Side-chain substitutions in a nanobody against a Postia placenta PPPDE protein

The surface that this nanobody covers on its target, a PPPDE domain-containing protein from Postia placenta, consists mostly of strands and loops, with a little helix. It mixes hydrophobic side chains with polar and charged ones. All structures and binding outcomes here are computer predictions rather than measurements.

Target sequence: MAETEIPSMAAFDDAPDGSSEDASYELNITQSWRGRDYQGGLMPLHWAITVKTASIDGKPVGNVYNAAGNIDSFMYDAPVNVLLQDANWRGNLKICSIPQTYLPELTRLFSEVPVERYNPDWNCQNWVWGAVHALRESGHEALKGFSMRDLRSKMLELLDSWEAGDI

Starting nanobody, 121 residues: QVQLQESGGGLVQAGGSLRLSCAASGRTVSDLFFGWYRQAPGKERELVATINRNGITDYADSVRGRFTIARDNAKNTVYLQMNSLNPEDTAVYYCNALLVSVLTGSSDDYWGQGTQVTVSS

Backbone model:
Amino acid sequence: MAETEIPSMAAFDDAPDGSSEDASYELNITQSWRGRDYQGGLMPLHWAITVKTASIDGKPVGNVYNAAGNIDSFMYDAPVNVLLQDANWRGNLKICSIPQTYLPELTRLFSEVPVERYNPDWNCQNWVWGAVHALRESGHEALKGFSMRDLRSKMLELLDSWEAGDI
Amino acid sequence: QVQLQESGGGLVQAGGSLRLSCAASGRTVSDLFFGWYRQAPGKERELVATINRNGITDYADSVRGRFTIARDNAKNTVYLQMNSLNPEDTAVYYCNALLVSVLTGSSDDYWGQGTQVTVSS
């Protein structure tokens, strides 16, 4: 029972065409279900920064930026032209808009965000917060006024909305 | 599903060079993240170098400027070029690959059996 208030833009190919330098792209944090660990405990949702660049057969396609792996192997990953939503999707939070001319710089910008290993208090969600900071340092109004606590609270609200069938 | 085979280890004098290879099968190397690790006797395994799907590399401080990781998609192989070797580089070197799910960031780890590098003084 997923429903979105903005389906007309997604359904009508709301990605900018590549011929205009004044086009802008929406950056989101996308969270995905990861299930439970072998002891039955819920794993934290995976967070990634996503940019929708196209709609193919009504499905969002674009670029993903995240820290992938496990505590001993976390590594920056930036897949391009992939499906942005599957059965594990648990909501998007818009963080800012960027001009099309800056889009090619995102892979490099986010490559400079620190990745930690062997730290039980660090995971992909901390990486995403670091990426928000990198965006702010580059002059973008990413999640203006939000703390990490505000971000965690908002992402929980999105999960609750998904569970309720509102999104 | 992914199998990794290291080669290129051996004995070398200090100041010398070696190139390690990690041949992958079961998946193309462009789908995988690679790391080289090493473990000296009595020490913990440590990360040496990584290369992600975008070709972005990172190195441990102890090898930066001396070692280079590279990927050859046509040969389905990852290399570690080791220059200016010193006795402290003596270890078993392991190739590691991660198969990563795009949207969940979850990964499966694959390891080679290791190749010995011995640097004599």

Numbering runs sequentially along each chain and follows no antibody scheme. Each candidate is built on and compared with the baseline, the best design so far.

The first candidate carries Leu103Ala and Ser106Phe in the binder's CDR3 loop. Leu103 rests against target Leu84, Gln85 and Asp86 and hydrogen bonds through its backbone to target Ser32, while Ser106 only grazes target Arg34. Introduced into the binder, the pair gives a predicted affinity that is severely compromised. No reliable binding position emerges, so there are no new contacts to read. Alanine probably gives up much of the leucine's packing, although the bulky phenylalanine may share the blame.

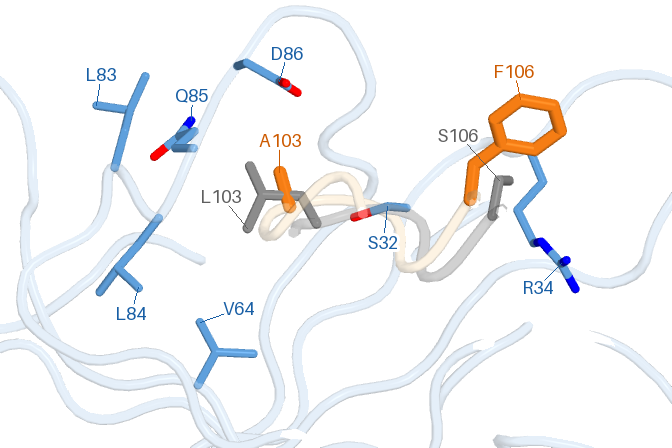
Leu103Ala and Ser106Phe near target Ser32, Arg34 and Leu84 to Asp86, with old side chains in gray, new ones in orange and target residues in blue. The close-ups each come from a single predicted structure, whose polar contacts are dashed; some don't hold up in repeat predictions, and the text doesn't count them.

Val100Glu and Ser107Phe also fall in CDR3, where Val100 lies against target Ala68 and Ser107 hydrogen bonds to target Asn70. On the modelled evidence, the pair is a large loss for binding. The nanobody cannot be placed on the target with confidence. Burying a charge beside an alanine could be costly, as could fitting a ring into a serine's space, and this candidate does not separate the two.

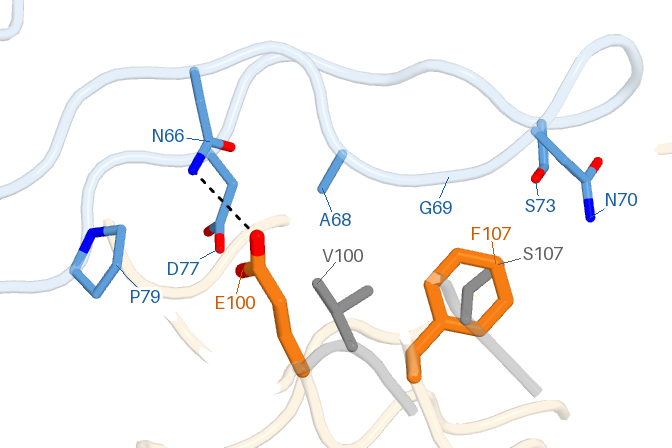
Val100Glu and Ser107Phe with target Ala68, Gly69, Asn70 and Asp77.

Leu103Ile alone changes the shape of the CDR3 side chain that meets target Leu84, Gln85 and Asp86. Provided it is present, the binder's hold on the target is expected to loosen. Isoleucine keeps the backbone bond to Ser32 and the contact with Leu84 but loses Gln85 and Asp86, and binder Leu98 comes away from target Ser73. The two isomers are similarly hydrophobic, so the likely issue is fit, as isoleucine branches closer to the backbone.

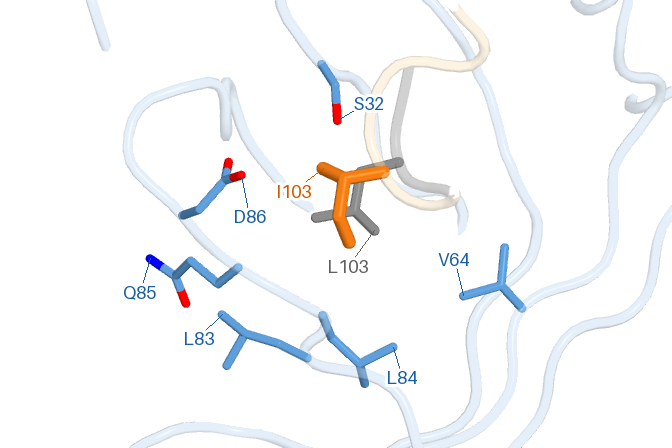
Leu103Ile with target Ser32, Leu84, Gln85 and Asp86.

The next candidate combines Ser101Glu and Val102Ile in CDR3. Ser101 has no lasting contact with the target, while Val102 sits on target Pro79 and Val82. Following these substitutions, the complex is predicted to be more stable, and both enter the baseline. Glu101 also lacks a steady partner, and Ile102 meets the same residues as the valine. Its extra carbon may fill this hydrophobic patch more fully, but the contacts do not show which substitution is responsible.

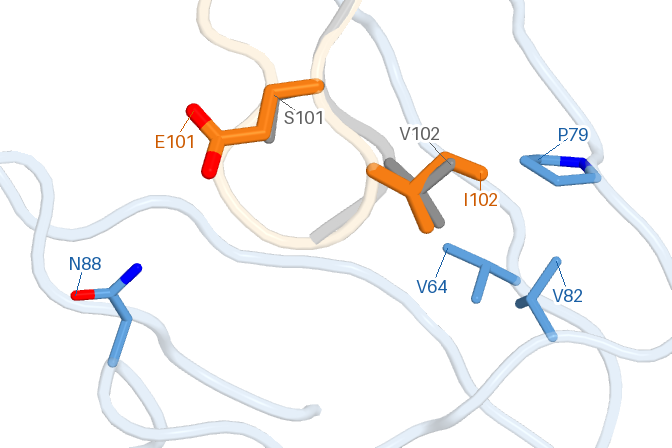
Ser101Glu and Val102Ile with target Val64, Pro79, Val82 and Asn88.

Asn52Tyr in CDR2 comes with Gly105Val in CDR3. Asn52 touches target Met75 and Tyr76 and hydrogen bonds to the Tyr76 backbone, and Gly105 bonds backbone to backbone with target Gly69. The pair, when placed in the baseline, shifts computed binding very unfavorably, leaving no trustworthy model of the complex. Both substitutions add bulk where the binder approaches the target's main chain, so either could push hydrogen bonding partners apart.

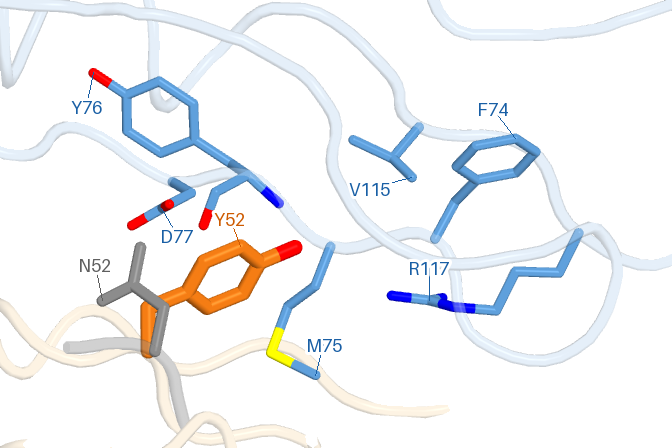
Asn52Tyr, with the variant laid onto the earlier design's pose, beside target Met75, Tyr76 and Asp77.

Phe33Ala removes a CDR1 ring that leans on target Met75 and Asp77. Introduced into the binder, it gives an improved predicted affinity and is carried forward. Ala33 still reaches Met75 but no longer touches Asp77. One plausible reading is that the ring crowds this acidic residue, which also forms a salt bridge with binder Arg53, and that a methyl group is enough for the methionine.

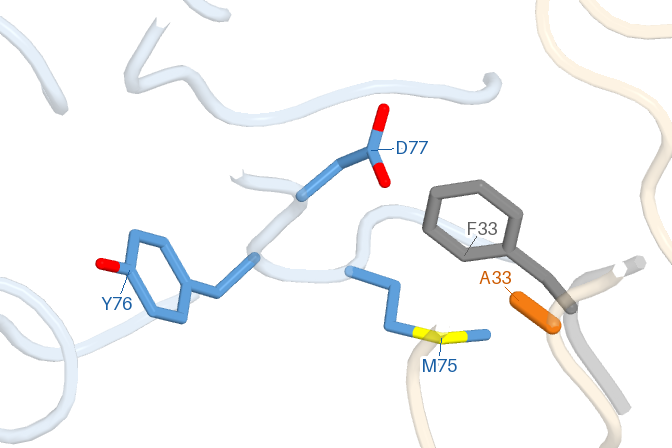
Phe33Ala with target Met75, Tyr76 and Asp77.

Phe34Ile in CDR1 is paired with Asp58Gln in CDR2. Phe34 only brushes target Met75, and Asp58 has no persistent target contact. As modelled, the pair is essentially a non-event for binding, and neither substitution is kept. Ile34 stays at the fringe of Met75, and Gln58 skims target Ser111 and Arg117. Binder Asp109 gains hydrogen bonds to target Asn70 and Ser73 without evident benefit. Both substituted positions seem too peripheral for these changes to matter much.

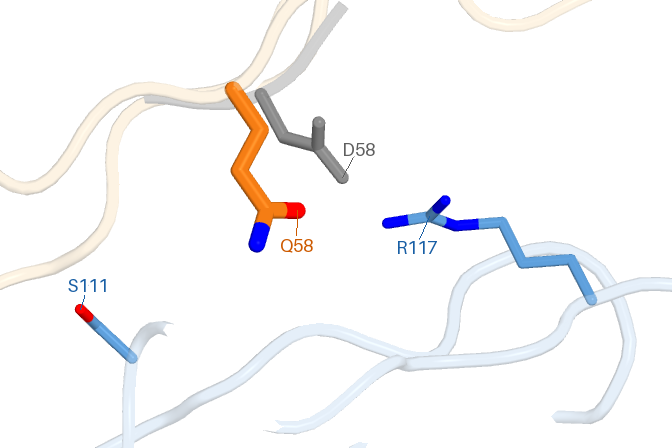
Asp58Gln with target Ser111 and Arg117.

Another candidate joins Asn52Ile in CDR2 to Thr104Lys in CDR3. Asn52 contacts target Met75 and bonds to the backbone of target Tyr76, while Thr104 touches target Asn88 and bonds through its own backbone to target His46. With both present, the binder's hold is expected to loosen greatly, and no dependable bound arrangement is found. Isoleucine cannot make asparagine's side-chain hydrogen bond, and a long, charged lysine may not fit the threonine's site. Either could account for the result.

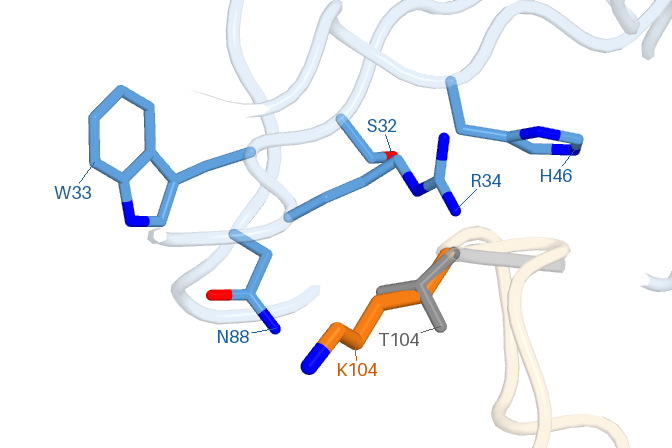
Thr104Lys with target Ser32, Trp33, Arg34, His46 and Asn88.

Ile102Phe puts an aromatic ring at the CDR3 position that covers target Pro79 and Val82. Following this substitution, the modelled complex is less stable. Phe102 keeps both partners and binder Leu98 gains a contact with target Gly69, so the contacts do not explain the drop. Taken with valine and isoleucine, the result suggests that the patch suits a medium aliphatic side chain better than a large, flat one.

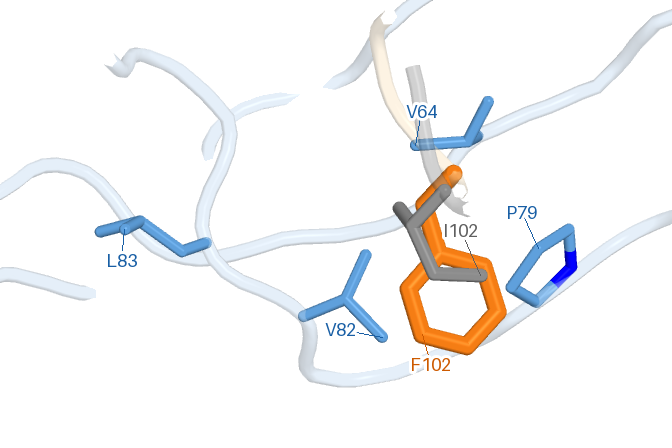
Ile102Phe with target Val64, Pro79, Val82 and Leu83.

Asn54Tyr and Ile56Asn are both in CDR2. Asn54 hydrogen bonds to the backbone of target Ala78 and nestles against that residue and target Thr107, while Ile56 lies on target Tyr76 and Ser111. Placed in the baseline, the pair shifts predicted binding sharply for the worse, and the binder's position becomes uncertain. Tyrosine is probably too large to reproduce the asparagine's bond, and a polar amide is probably a poor replacement for isoleucine against an aromatic residue.

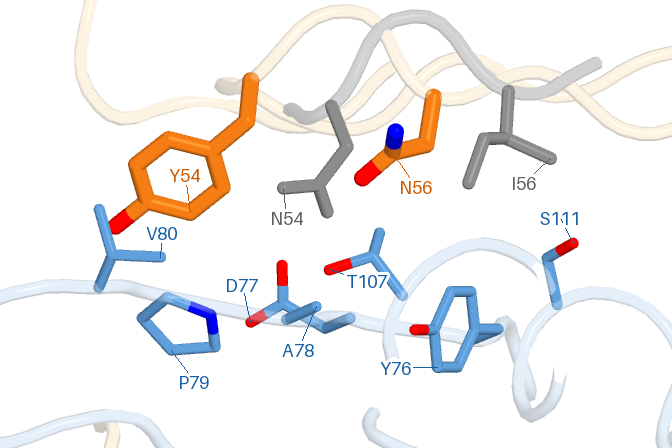
Asn54Tyr and Ile56Asn with target Tyr76, Ala78, Thr107 and Ser111.

Asn54Asp gives a negative charge, with little change in shape, to the CDR2 residue that bonds to target Ala78 and touches target Thr107. Introduced into the binder, it gives a computed affinity that is compromised. Asp54 makes only glancing contact with target Ala78 and Pro79, and binder Arg53 leaves Pro79. New hydrogen bonds from binder Asp109 to target Asn70 and Ser73 do not make up the difference. The likely reason is that asparagine can donate a hydrogen bond to a backbone carbonyl and aspartate cannot. Repulsion from nearby target Asp77 may add to the cost.

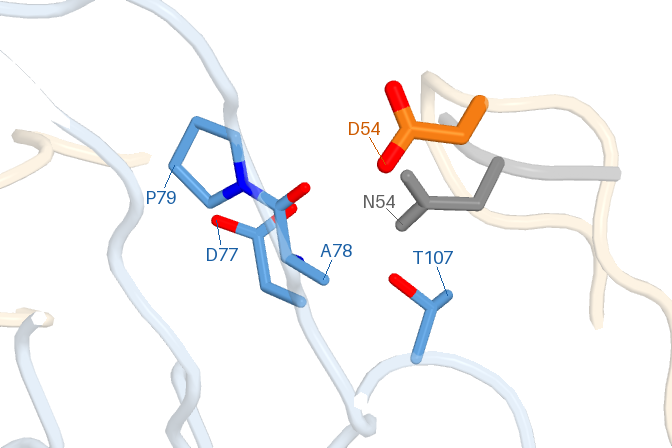
Asn54Asp with target Asp77, Ala78, Pro79 and Thr107.

Thr50Tyr and Thr104Tyr enlarge two threonines. Thr50 in CDR2 touches target Met75, and Thr104 in CDR3 meets target Asn88 and makes the backbone bond to target His46. Judging by the prediction, the pair is a heavy loss for binding. Tyr50 still contacts Met75, but Tyr104 loses the bond and merely skirts target Ser32, Trp33, Arg34, His46 and Asn88. Added packing by binder Arg53 on target Asp77, and by binder Leu98 on target Ala68 and Gly69, does not compensate. The contacts point to a poor fit at position 104, though a cost from Tyr50 cannot be excluded.

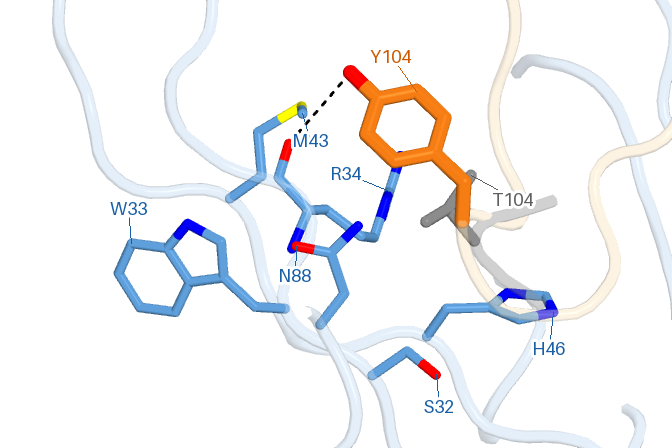
Thr104Tyr with target Ser32, Trp33, Arg34, His46 and Asn88.

Gly105Gln adds a side chain to the CDR3 residue whose backbone pairs with that of target Gly69. Provided it is present, the binder's hold is predicted to weaken drastically. The Gly69 bond disappears, and Gln105 scarcely reaches target Ser32 and His46. Binder Thr104 also loses its bond to His46, and binder Ile102 leaves target Pro79. Contacts appear elsewhere, including backbone bonds from binder Arg45 and Arg53 to target Tyr118 and Asp77 respectively, which suggests a shifted binder. Glycine probably lets this loop lie close to the target, a reading that also fits the earlier candidate with valine here.

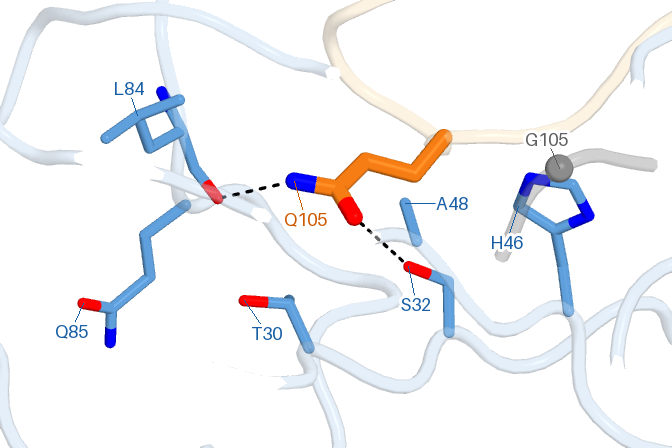
Gly105Gln, with the old binder laid onto the new pose, beside target Ser32, His46, Leu84 and Gln85.

Ser106Asp and Ser107Val replace neighboring CDR3 serines. In the current baseline, Ser106 lightly touches target Arg34, and Ser107 lightly touches target Gly69 and Asn70. Following the two substitutions, the complex is computed to be more stable, and both are kept. Asp106 forms a salt bridge with Arg34, Val107 settles against target Ala68 and Gly69, and Tyr37 of the binder's framework gains a hydrogen bond to target Arg117. Charge pairing and compact hydrophobic packing could each contribute, and neither is tested alone.

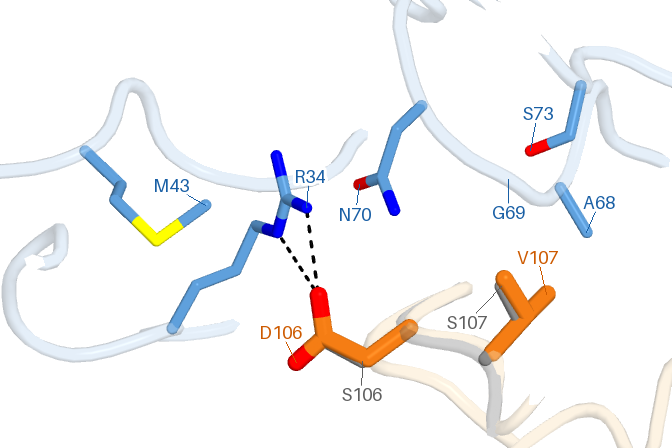
Ser106Asp and Ser107Val with target Arg34, Ala68, Gly69 and Asn70.

Arg53Met is combined with Ile56Asn in CDR2. Arg53 forms a salt bridge with target Asp77 and rests on target Pro79, while Ile56 contacts target Tyr76 and Ser111. The pair, when placed in the baseline, brings a strongly unfavorable shift in predicted binding. Met53 touches target Met75 and Asp77 but has no charge to pair, and Asn56 hardly meets the isoleucine's partners. Binder Thr50 loses its packing with Met75, as does binder Asn54 with target Ala78 and Thr107, so much of CDR2 appears to loosen. Both candidates containing Ile56Asn fare very poorly, but each carries a second substitution that could be responsible.

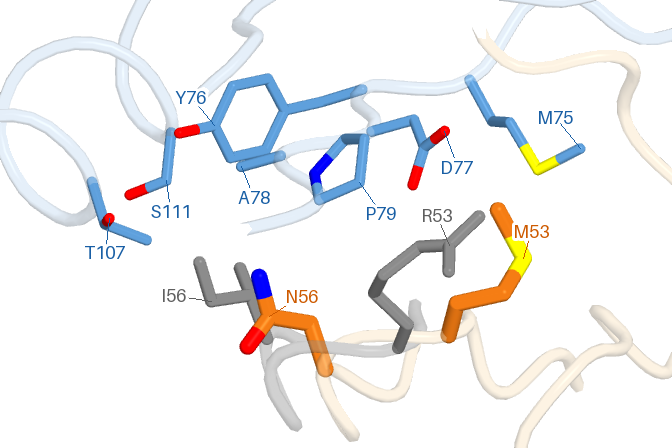
Arg53Met and Ile56Asn with target Met75, Tyr76, Asp77, Pro79 and Ser111.

The best design overall carries Phe33Ala, Ser101Glu, Val102Ile, Ser106Asp and Ser107Val. It is predicted to bind far better than the starting nanobody, and its interface is modelled with confidence.

Final sequence: QVQLQESGGGLVQAGGSLRLSCAASGRTVSDLAFGWYRQAPGKERELVATINRNGITDYADSVRGRFTIARDNAKNTVYLQMNSLNPEDTAVYYCNALLVEILTGDVDDYWGQGTQVTVSS

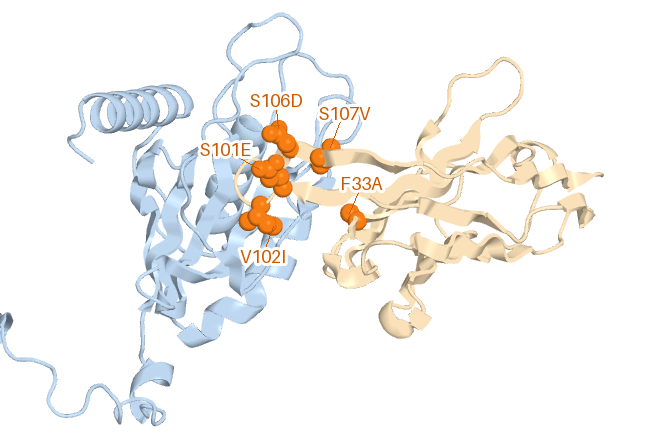
The whole final complex, with the target in pale blue, the binder in pale orange and the side chains that differ from the start as orange spheres.

Against this target, the predictions favor an interface carried by CDR2 and CDR3. In CDR3 they favor aliphatic side chains of moderate size: valines at 100 and 107 around target Ala68, isoleucine at 102 on target Pro79 and Val82, and leucine at 103 on target Leu84 and Gln85. Threonine at 104 and glycine at 105 preserve the backbone bonds to target His46 and Gly69, and aspartate at 106 complements target Arg34. In CDR2 they favor asparagines at 52 and 54 to bond with the target's backbone, arginine at 53 opposite target Asp77, and isoleucine at 56 against target Tyr76. Small residues, alanine at 33 in CDR1 and threonine at 50, suffice beside target Met75.

Single substitutions give the clearest guidance on what to avoid in the binder: phenylalanine at 33 or 102, aspartate at 54, isoleucine at 103 and glutamine at 105. With less certainty, because the substitutions come in pairs, the predictions also disfavor bulky residues at 52, 54 and 104, a charge at 100, loss of the charge at 53 and a polar side chain at 56.